Researcher: How can a nanobody cover a site where aromatic and aliphatic side chains lie beside acidic ones that are costly to take out of water? The target is a bacterial dipeptidyl-peptidase SH3 domain-containing protein from Sphingomonas.

Target sequence: MRLAEYVFAPHYAAPMPRKLLSAAVMTETRQADSGTVAQLAAGDAFDVLDVTGGVAWGIATGSGLVGYLPAKALGLPG

Starting nanobody: QVQLVESGGGLVQAGGSLRLSCAASGSTISDYIMGWYRQAPGKQRELVAAILTSGGIYYADSVKGRFTLSRDNAKNTVYLQMNSLKPEDTAVYYCNVQSDGKYWGQGTQVTVSS

In silico complex, binder last:
């Protein structure tokens, strides 16, 4: 058994549940002009898994679809 | 461009185990979000597990405690160890990289018989 493997074992990441503050387009990549995954409305639920560079990645819980939103649409820093 | 090759799928009995591999080329996978998705016939593709850029790992509730995601940076490969398999785990499993584009493997079939 290698101690280094256990020391570097990844930790669990819990989704951060949010609701949209405003309508937004969920996109296929972090580029805002990439393909549309879904149109989301204010109040729609979104589980955030990652926020980088003002862009959130996660799951629209109403549909189960995965994609990107502007972090500001979720009330997150952007 | 990033290329992804999934392997390790097959037919197993309920309660059995499989280990899926996703070998990547064209980019270093530790820089990106890497995910496993699955799609059963007639259902939409769902996120099963993902390793985030932070190093944290997300698991869908349906697989927590049974599936383990790991990464071998030297081999540029991500693994999904699937234990205590159930018939409802039957699906095509896809590896995905989230970078400046969206890259998918071709999928590997997992079939769990009762």
């Amino acid at each position: 058994m290698r101690l280094a493997e256990y020391v570097f074992a990844p930790h669990y990441a819990a989704p951060m549940p949010r609701k949209l503050l405003s309508a937004a387009v969920m996109t296929e990549t972090r580029q805002a002009d990439s393909g549309t995954v879904a149109q989301l409305a204010a109040g729609d639920a979104f589980d955030v898994l990652d926020v980088t560079g003002g862009v959130a990645w996660g799951i629209a819980t109403g549909s189960g679809l995965v994609g990107y939103l502007p972090a500001k649409a979720l009330g997150l820093p952007g | 461009q990033v290329q992804l090759v999934e392997s390790g799928g097959g037919l197993v009995q309920a309660g059995g185990s499989l280990r899926l591999s996703c070998a990547a080329s064209g980019s270093t996978i530790s820089d990106y979000i890497m995910g496993w998705y699955r799609q059963a016939p007639g259902k939409q593709r769902e996120l099963v597990a993902a390793i985030l850029t932070s190093g944290g790992i997300y698991y869908a509730d349906s697989v927590k405690g049974r599936f383990t995601l790991s990464r071998d940076n030297a081999k540029n490969t991500v693994y999904l160890q699937m234990n205590s398999l159930k018939p409802e785990d039957t699906a095509v499993y896809y590896c995905n990289v989230q970078s400046d584009g969206k890259y998918w493997g071709q999928g590997t079939q997992v079939t769990v018989s009762s």

Modeller: Every structure and outcome here is computed, not measured. Numbering runs sequentially along each chain, without an antibody scheme.

Researcher: Does the nanobody substitution I33→D increase binding, decrease it or leave it unchanged?

Modeller: Predicted binding decreases sharply. I33, in CDR1, rests against target D50 and W57, while the variant has no reliable pose. Aspartate probably sacrifices hydrophobic contact and repels target D50.

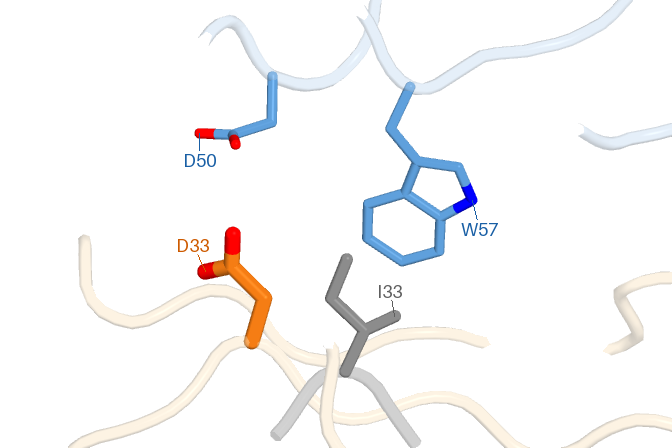
I33→D beside target D50 and W57, with the old side chain gray, the new one orange and target residues blue. In every panel, a dashed line is a polar contact in that particular model; the description keeps to bonds found in a majority of the models.

Researcher: Is I33→E + G56→S tighter or looser than the start?

Modeller: Looser, by prediction, with no dependable placement. Glutamate again brings negative charge toward target D50. G56, in CDR2, only grazes target H11 and A13, but serine's effect cannot be separated out.

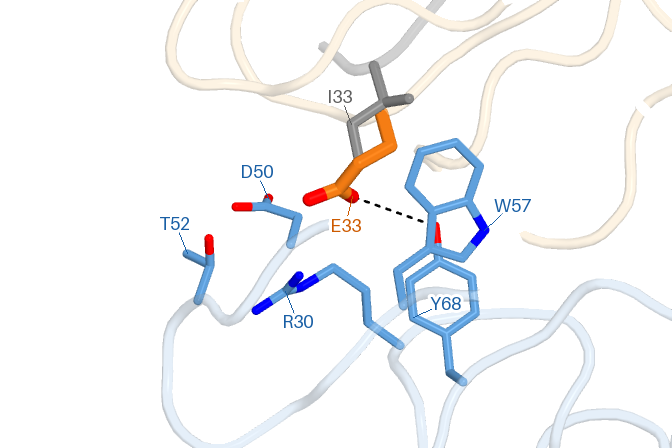
I33→E with target D50, T52 and W57.

Researcher: What happens with Q98→W + D100→Q?

Modeller: Predicted binding stays about level, so the start remains the current lead. In CDR3, tryptophan trades Q98's hydrogen bond to target Y68 for contact with target W57 and V66, while position 100 still skims target T29. The pose shifts, and binder L52 and T53 lose their respective contacts with target L49 and D50, perhaps cancelling any gain.

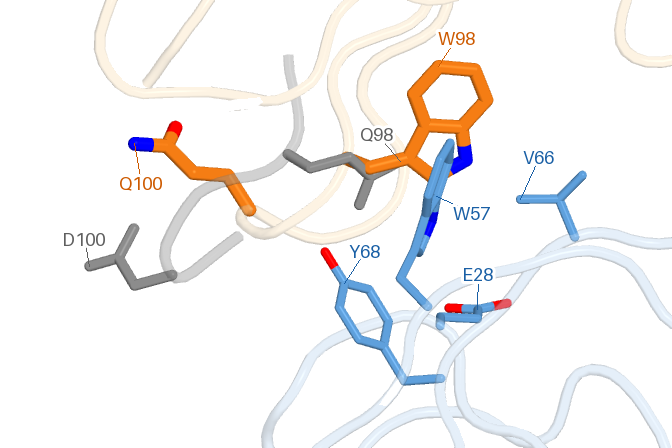
Q98→W + D100→Q with target W57, V66 and Y68.

Researcher: How does A50→V + Y58→L affect the favourability of binding?

Modeller: Computed favourability falls steeply, leaving no trustworthy pose. In CDR2, A50 meets target W57, and Y58 covers target P15, L49 and I59. Valine may crowd the tryptophan, or leucine may cover that hydrophobic patch less well than a ring.

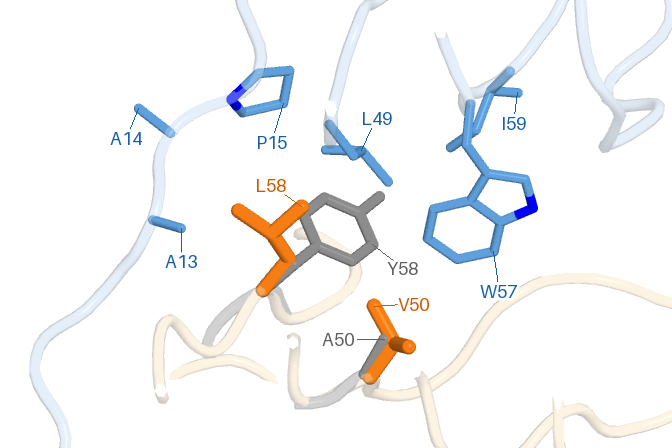
A50→V + Y58→L laid onto the earlier pose, with target P15, L49, W57 and I59.

Researcher: Is L52→S + G56→T a weaker or stronger partner?

Modeller: Weaker, the prediction suggests, with its placement uncertain. L52, in CDR2, touches target A13 and L49, nonpolar neighbours that probably suit serine poorly. Threonine might also restrict the loop where glycine allows flexibility.

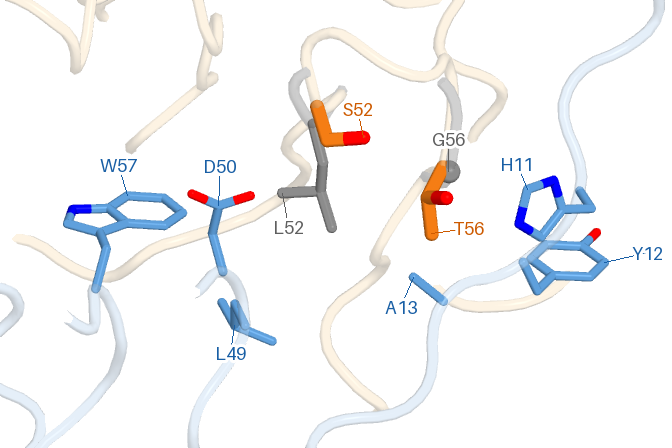
L52→S + G56→T laid onto the earlier pose, with target H11, A13 and L49.

Researcher: How would you classify L52→A + I57→V?

Modeller: Predicted binding decreases, and no clear pose emerges. Binder I57 pairs with target H11 and A13 through backbone hydrogen bonds, which valine could also make. That points toward the shortening of L52, though neither substitution is isolated.

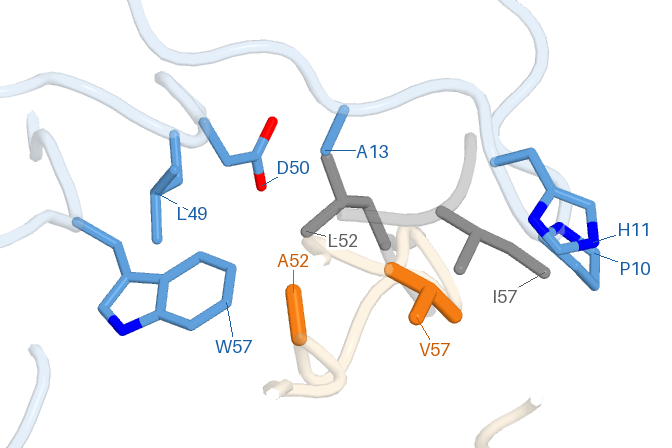
L52→A + I57→V with target H11, A13 and L49.

Researcher: Is L52→V + Y58→E tighter or looser?

Modeller: Far looser, as modelled, with no settled pose. Both original residues contact target L49. Valine has less reach, and glutamate would place a charge against the nonpolar patch that tyrosine covers.

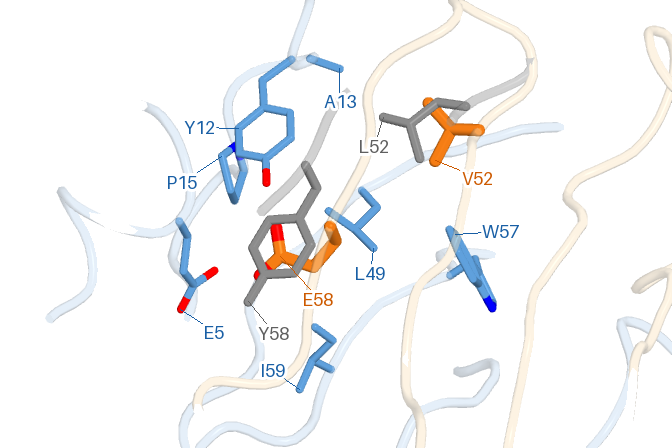
L52→V + Y58→E with target A13, P15, L49 and I59.

Researcher: What happens with S54→D + G56→R?

Modeller: Predicted binding improves, making this design the current lead. Arginine lies along target H11 and A13, which glycine hardly reaches, and forms a salt bridge with target D50. S54 has no steady contact, and its replacement sits near that same acid. Arginine's gains plausibly outweigh this repulsion and the loss of contacts from binder L52, T53 and Q98, though the substitutions come together.

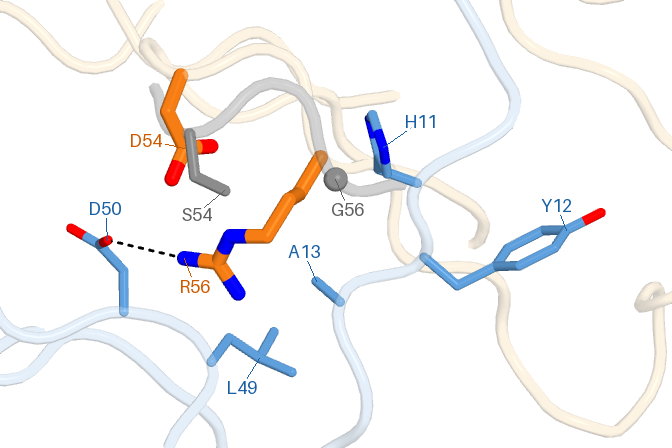
S54→D + G56→R with target H11, A13 and D50.

Researcher: How does adding I33→M affect favourability?

Modeller: It goes down in the prediction. In the current lead, I33 touches target W57; methionine touches that and target D50. The contacts don't explain the decline, though immobilising a more flexible side chain may carry a cost.

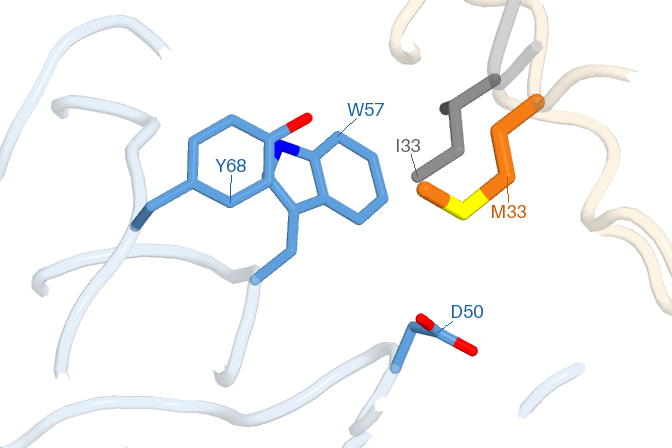
I33→M with target D50, W57 and Y68.

Researcher: Does L52→R make a weaker or stronger partner?

Modeller: A much weaker one is predicted, without a credible pose. L52 now leans against target W57. Despite the nearby target D50, a long, charged side chain seems to fit badly here.

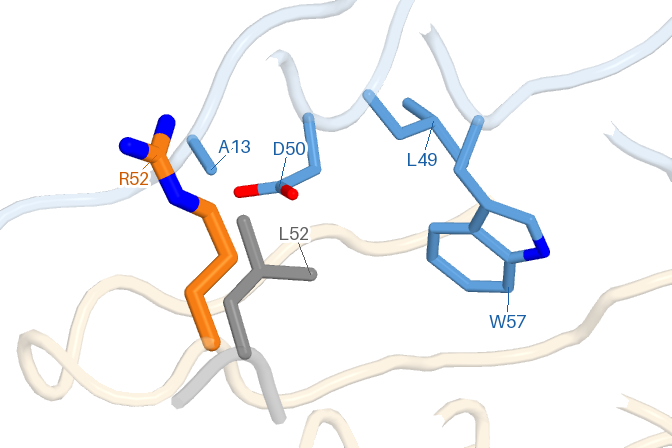
L52→R with target A13, L49, D50 and W57.

Researcher: Does Y58→I + D100→Q increase or decrease binding?

Modeller: Computed binding decreases greatly, and the placement is unreliable. Binder D100 only brushes target T29, and D100→Q also appears in the earlier level design. The likelier cause is removing the ring from target P15, L49 and I59.

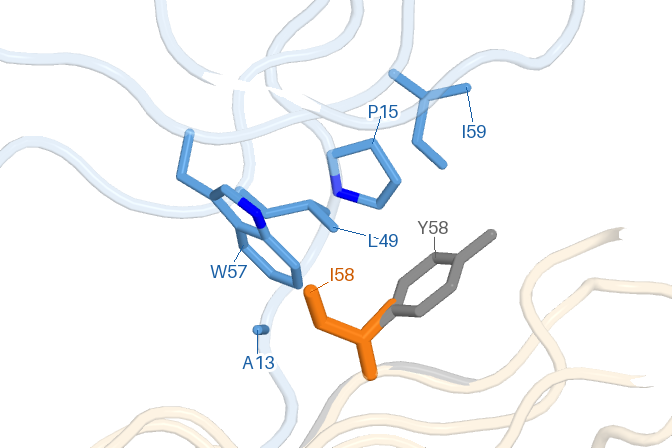
Y58→I laid onto the earlier pose, with target P15, L49 and I59.

Researcher: Is M34→T + K102→P tighter or looser than the current lead?

Modeller: Tighter, by prediction, and both substitutions carry forward. In CDR3, lysine's hydrogen bond to the target V66 backbone gives way to proline resting against target E28. Position 34, in CDR1, makes no steady contact either way. Binder L47 gains contact with target W57, and R56 hydrogen-bonds to the target L49 backbone, so either substitution may act by adjusting the loops.

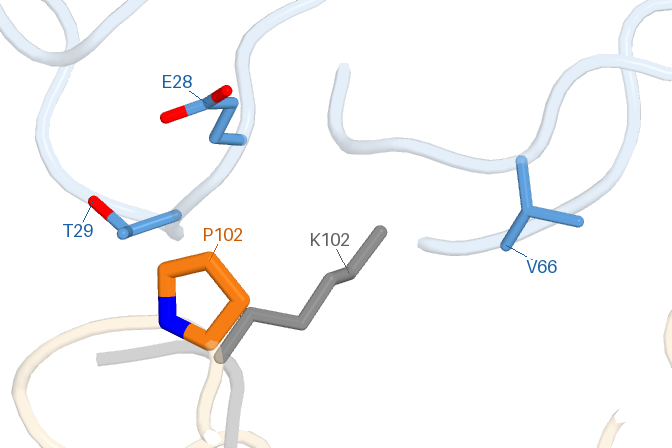
K102→P with target E28, T29 and V66.

Researcher: What happens with L52→I + P102→L?

Modeller: Expected binding stays about level, so neither is kept. Isoleucine preserves contact with target A13 and W57 and adds target D50, while leucine at 102 merely grazes target E28 and T29. Hydrogen bonds gained and lost elsewhere may balance.

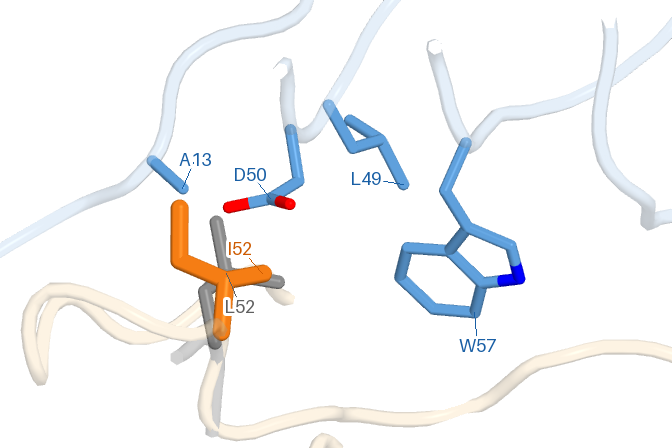
L52→I with target A13, D50 and W57.

Researcher: How does I33→T + T53→S affect favourability?

Modeller: Modelled favourability goes down. Threonine at 33 still meets target W57 but offers less nonpolar surface. In CDR2, serine loses the hydrogen bond to target D50 that T53 makes in the current lead. Binder A50 and L52 also lose contacts, and gains such as R56's restored salt bridge apparently don't compensate.

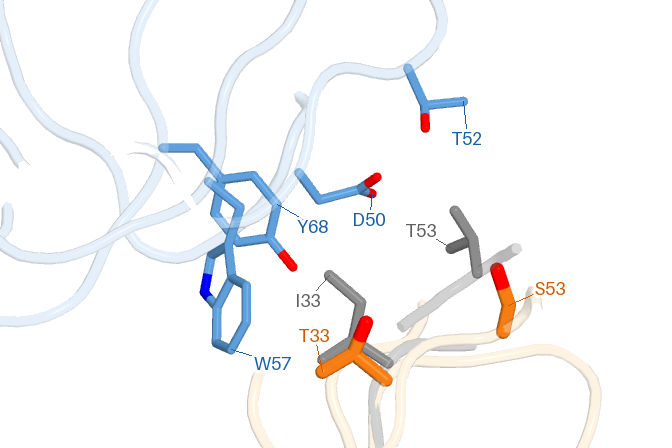
I33→T + T53→S with target D50, T52 and W57.

Researcher: Is D100→Y + P102→H a weaker or stronger partner?

Modeller: Far weaker, the prediction suggests. Tyrosine, like aspartate, scarcely reaches target T29, and histidine replaces proline's packing against target E28 with a hydrogen bond to its backbone. The pose shifts, parting binder A50 from target W57 and binder L52 from target A13, which may explain the loss.

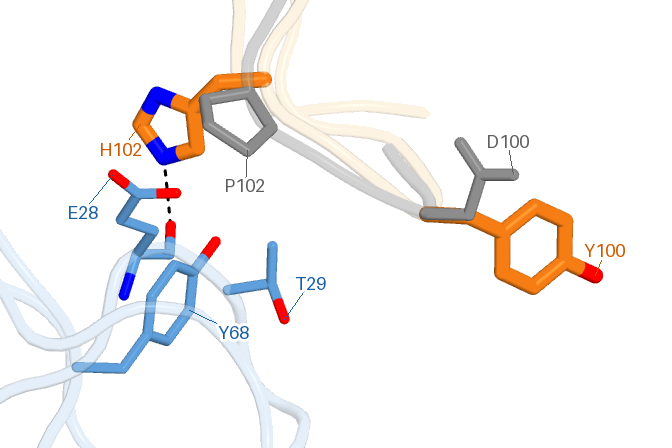
D100→Y + P102→H with target E28, T29 and Y68.

Researcher: How would you classify T53→Y + Y58→N?

Modeller: A large predicted decrease, with no convincing pose. A bulky ring at 53 may disrupt the hydrogen bond to target D50, while small, polar asparagine probably cannot cover target P15, L49 and I59.

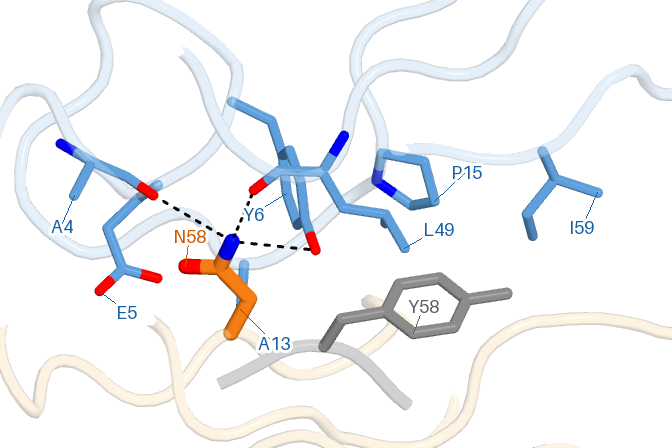
Y58→N with target P15, L49 and I59.

Researcher: Is T28→S tighter or looser?

Modeller: Tighter, as computed, and it becomes the current lead. Neither side chain at this CDR1 position steadily contacts the target. Binder T53 gains packing and a backbone hydrogen bond with target D50, while P102 leaves target E28. Any effect seems indirect, and the contacts don't reveal how it arises.

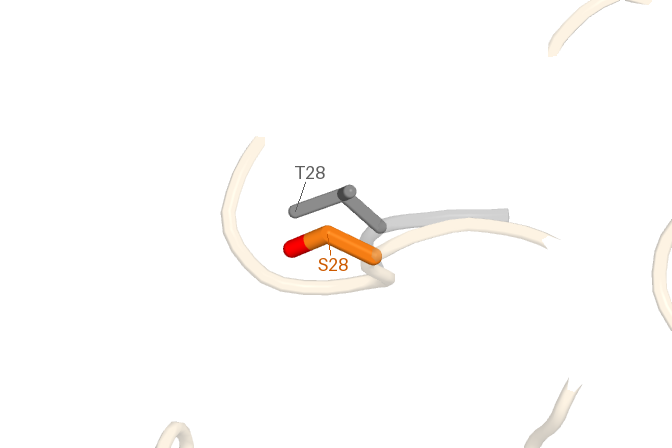
T28→S, with no target residue close enough to draw.

Researcher: Which design is best overall?

Modeller: The one carrying T28→S + M34→T + S54→D + G56→R + K102→P. Its predicted binding is far better than the start's, with moderate confidence in the interface.

Final sequence: QVQLVESGGGLVQAGGSLRLSCAASGSSISDYITGWYRQAPGKQRELVAAILTDGRIYYADSVKGRFTLSRDNAKNTVYLQMNSLKPEDTAVYYCNVQSDGPYWGQGTQVTVSS

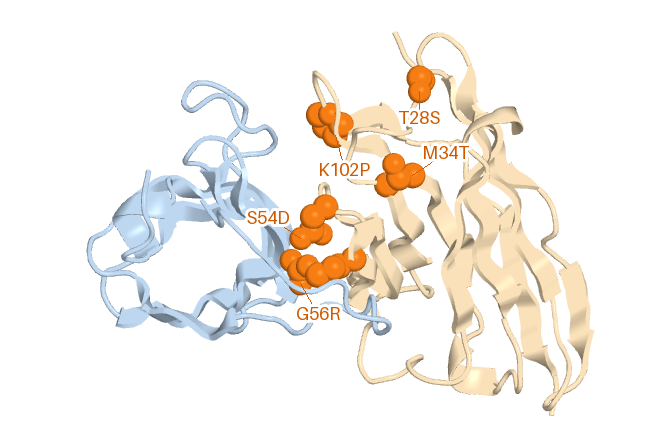
The final complex, with the target pale blue, the binder pale orange and side chains that differ from the start as orange spheres.

Researcher: What does this target want from a binder?

Modeller: The predictions favor hydrophobic cover around target W57, with isoleucine at binder position 33, leucine or perhaps isoleucine at 52, and support from A50 and framework L47. They favor keeping Y58 over target P15, L49 and I59: every design replacing it fares far worse, though each carries a second substitution.

Around that core, they favor binder T53 hydrogen-bonding to target D50, R56 lying along target H11 and A13, and I57 pairing with their backbone. Framework Y37 and Q44 extend the interface to target V66, L65 and S63, while binder Q98 hydrogen-bonds to target Y68.

They argue against acids or methionine at 33, arginine at 52 and, less certainly, smaller residues at 52 or aromatic rings at both 100 and 102.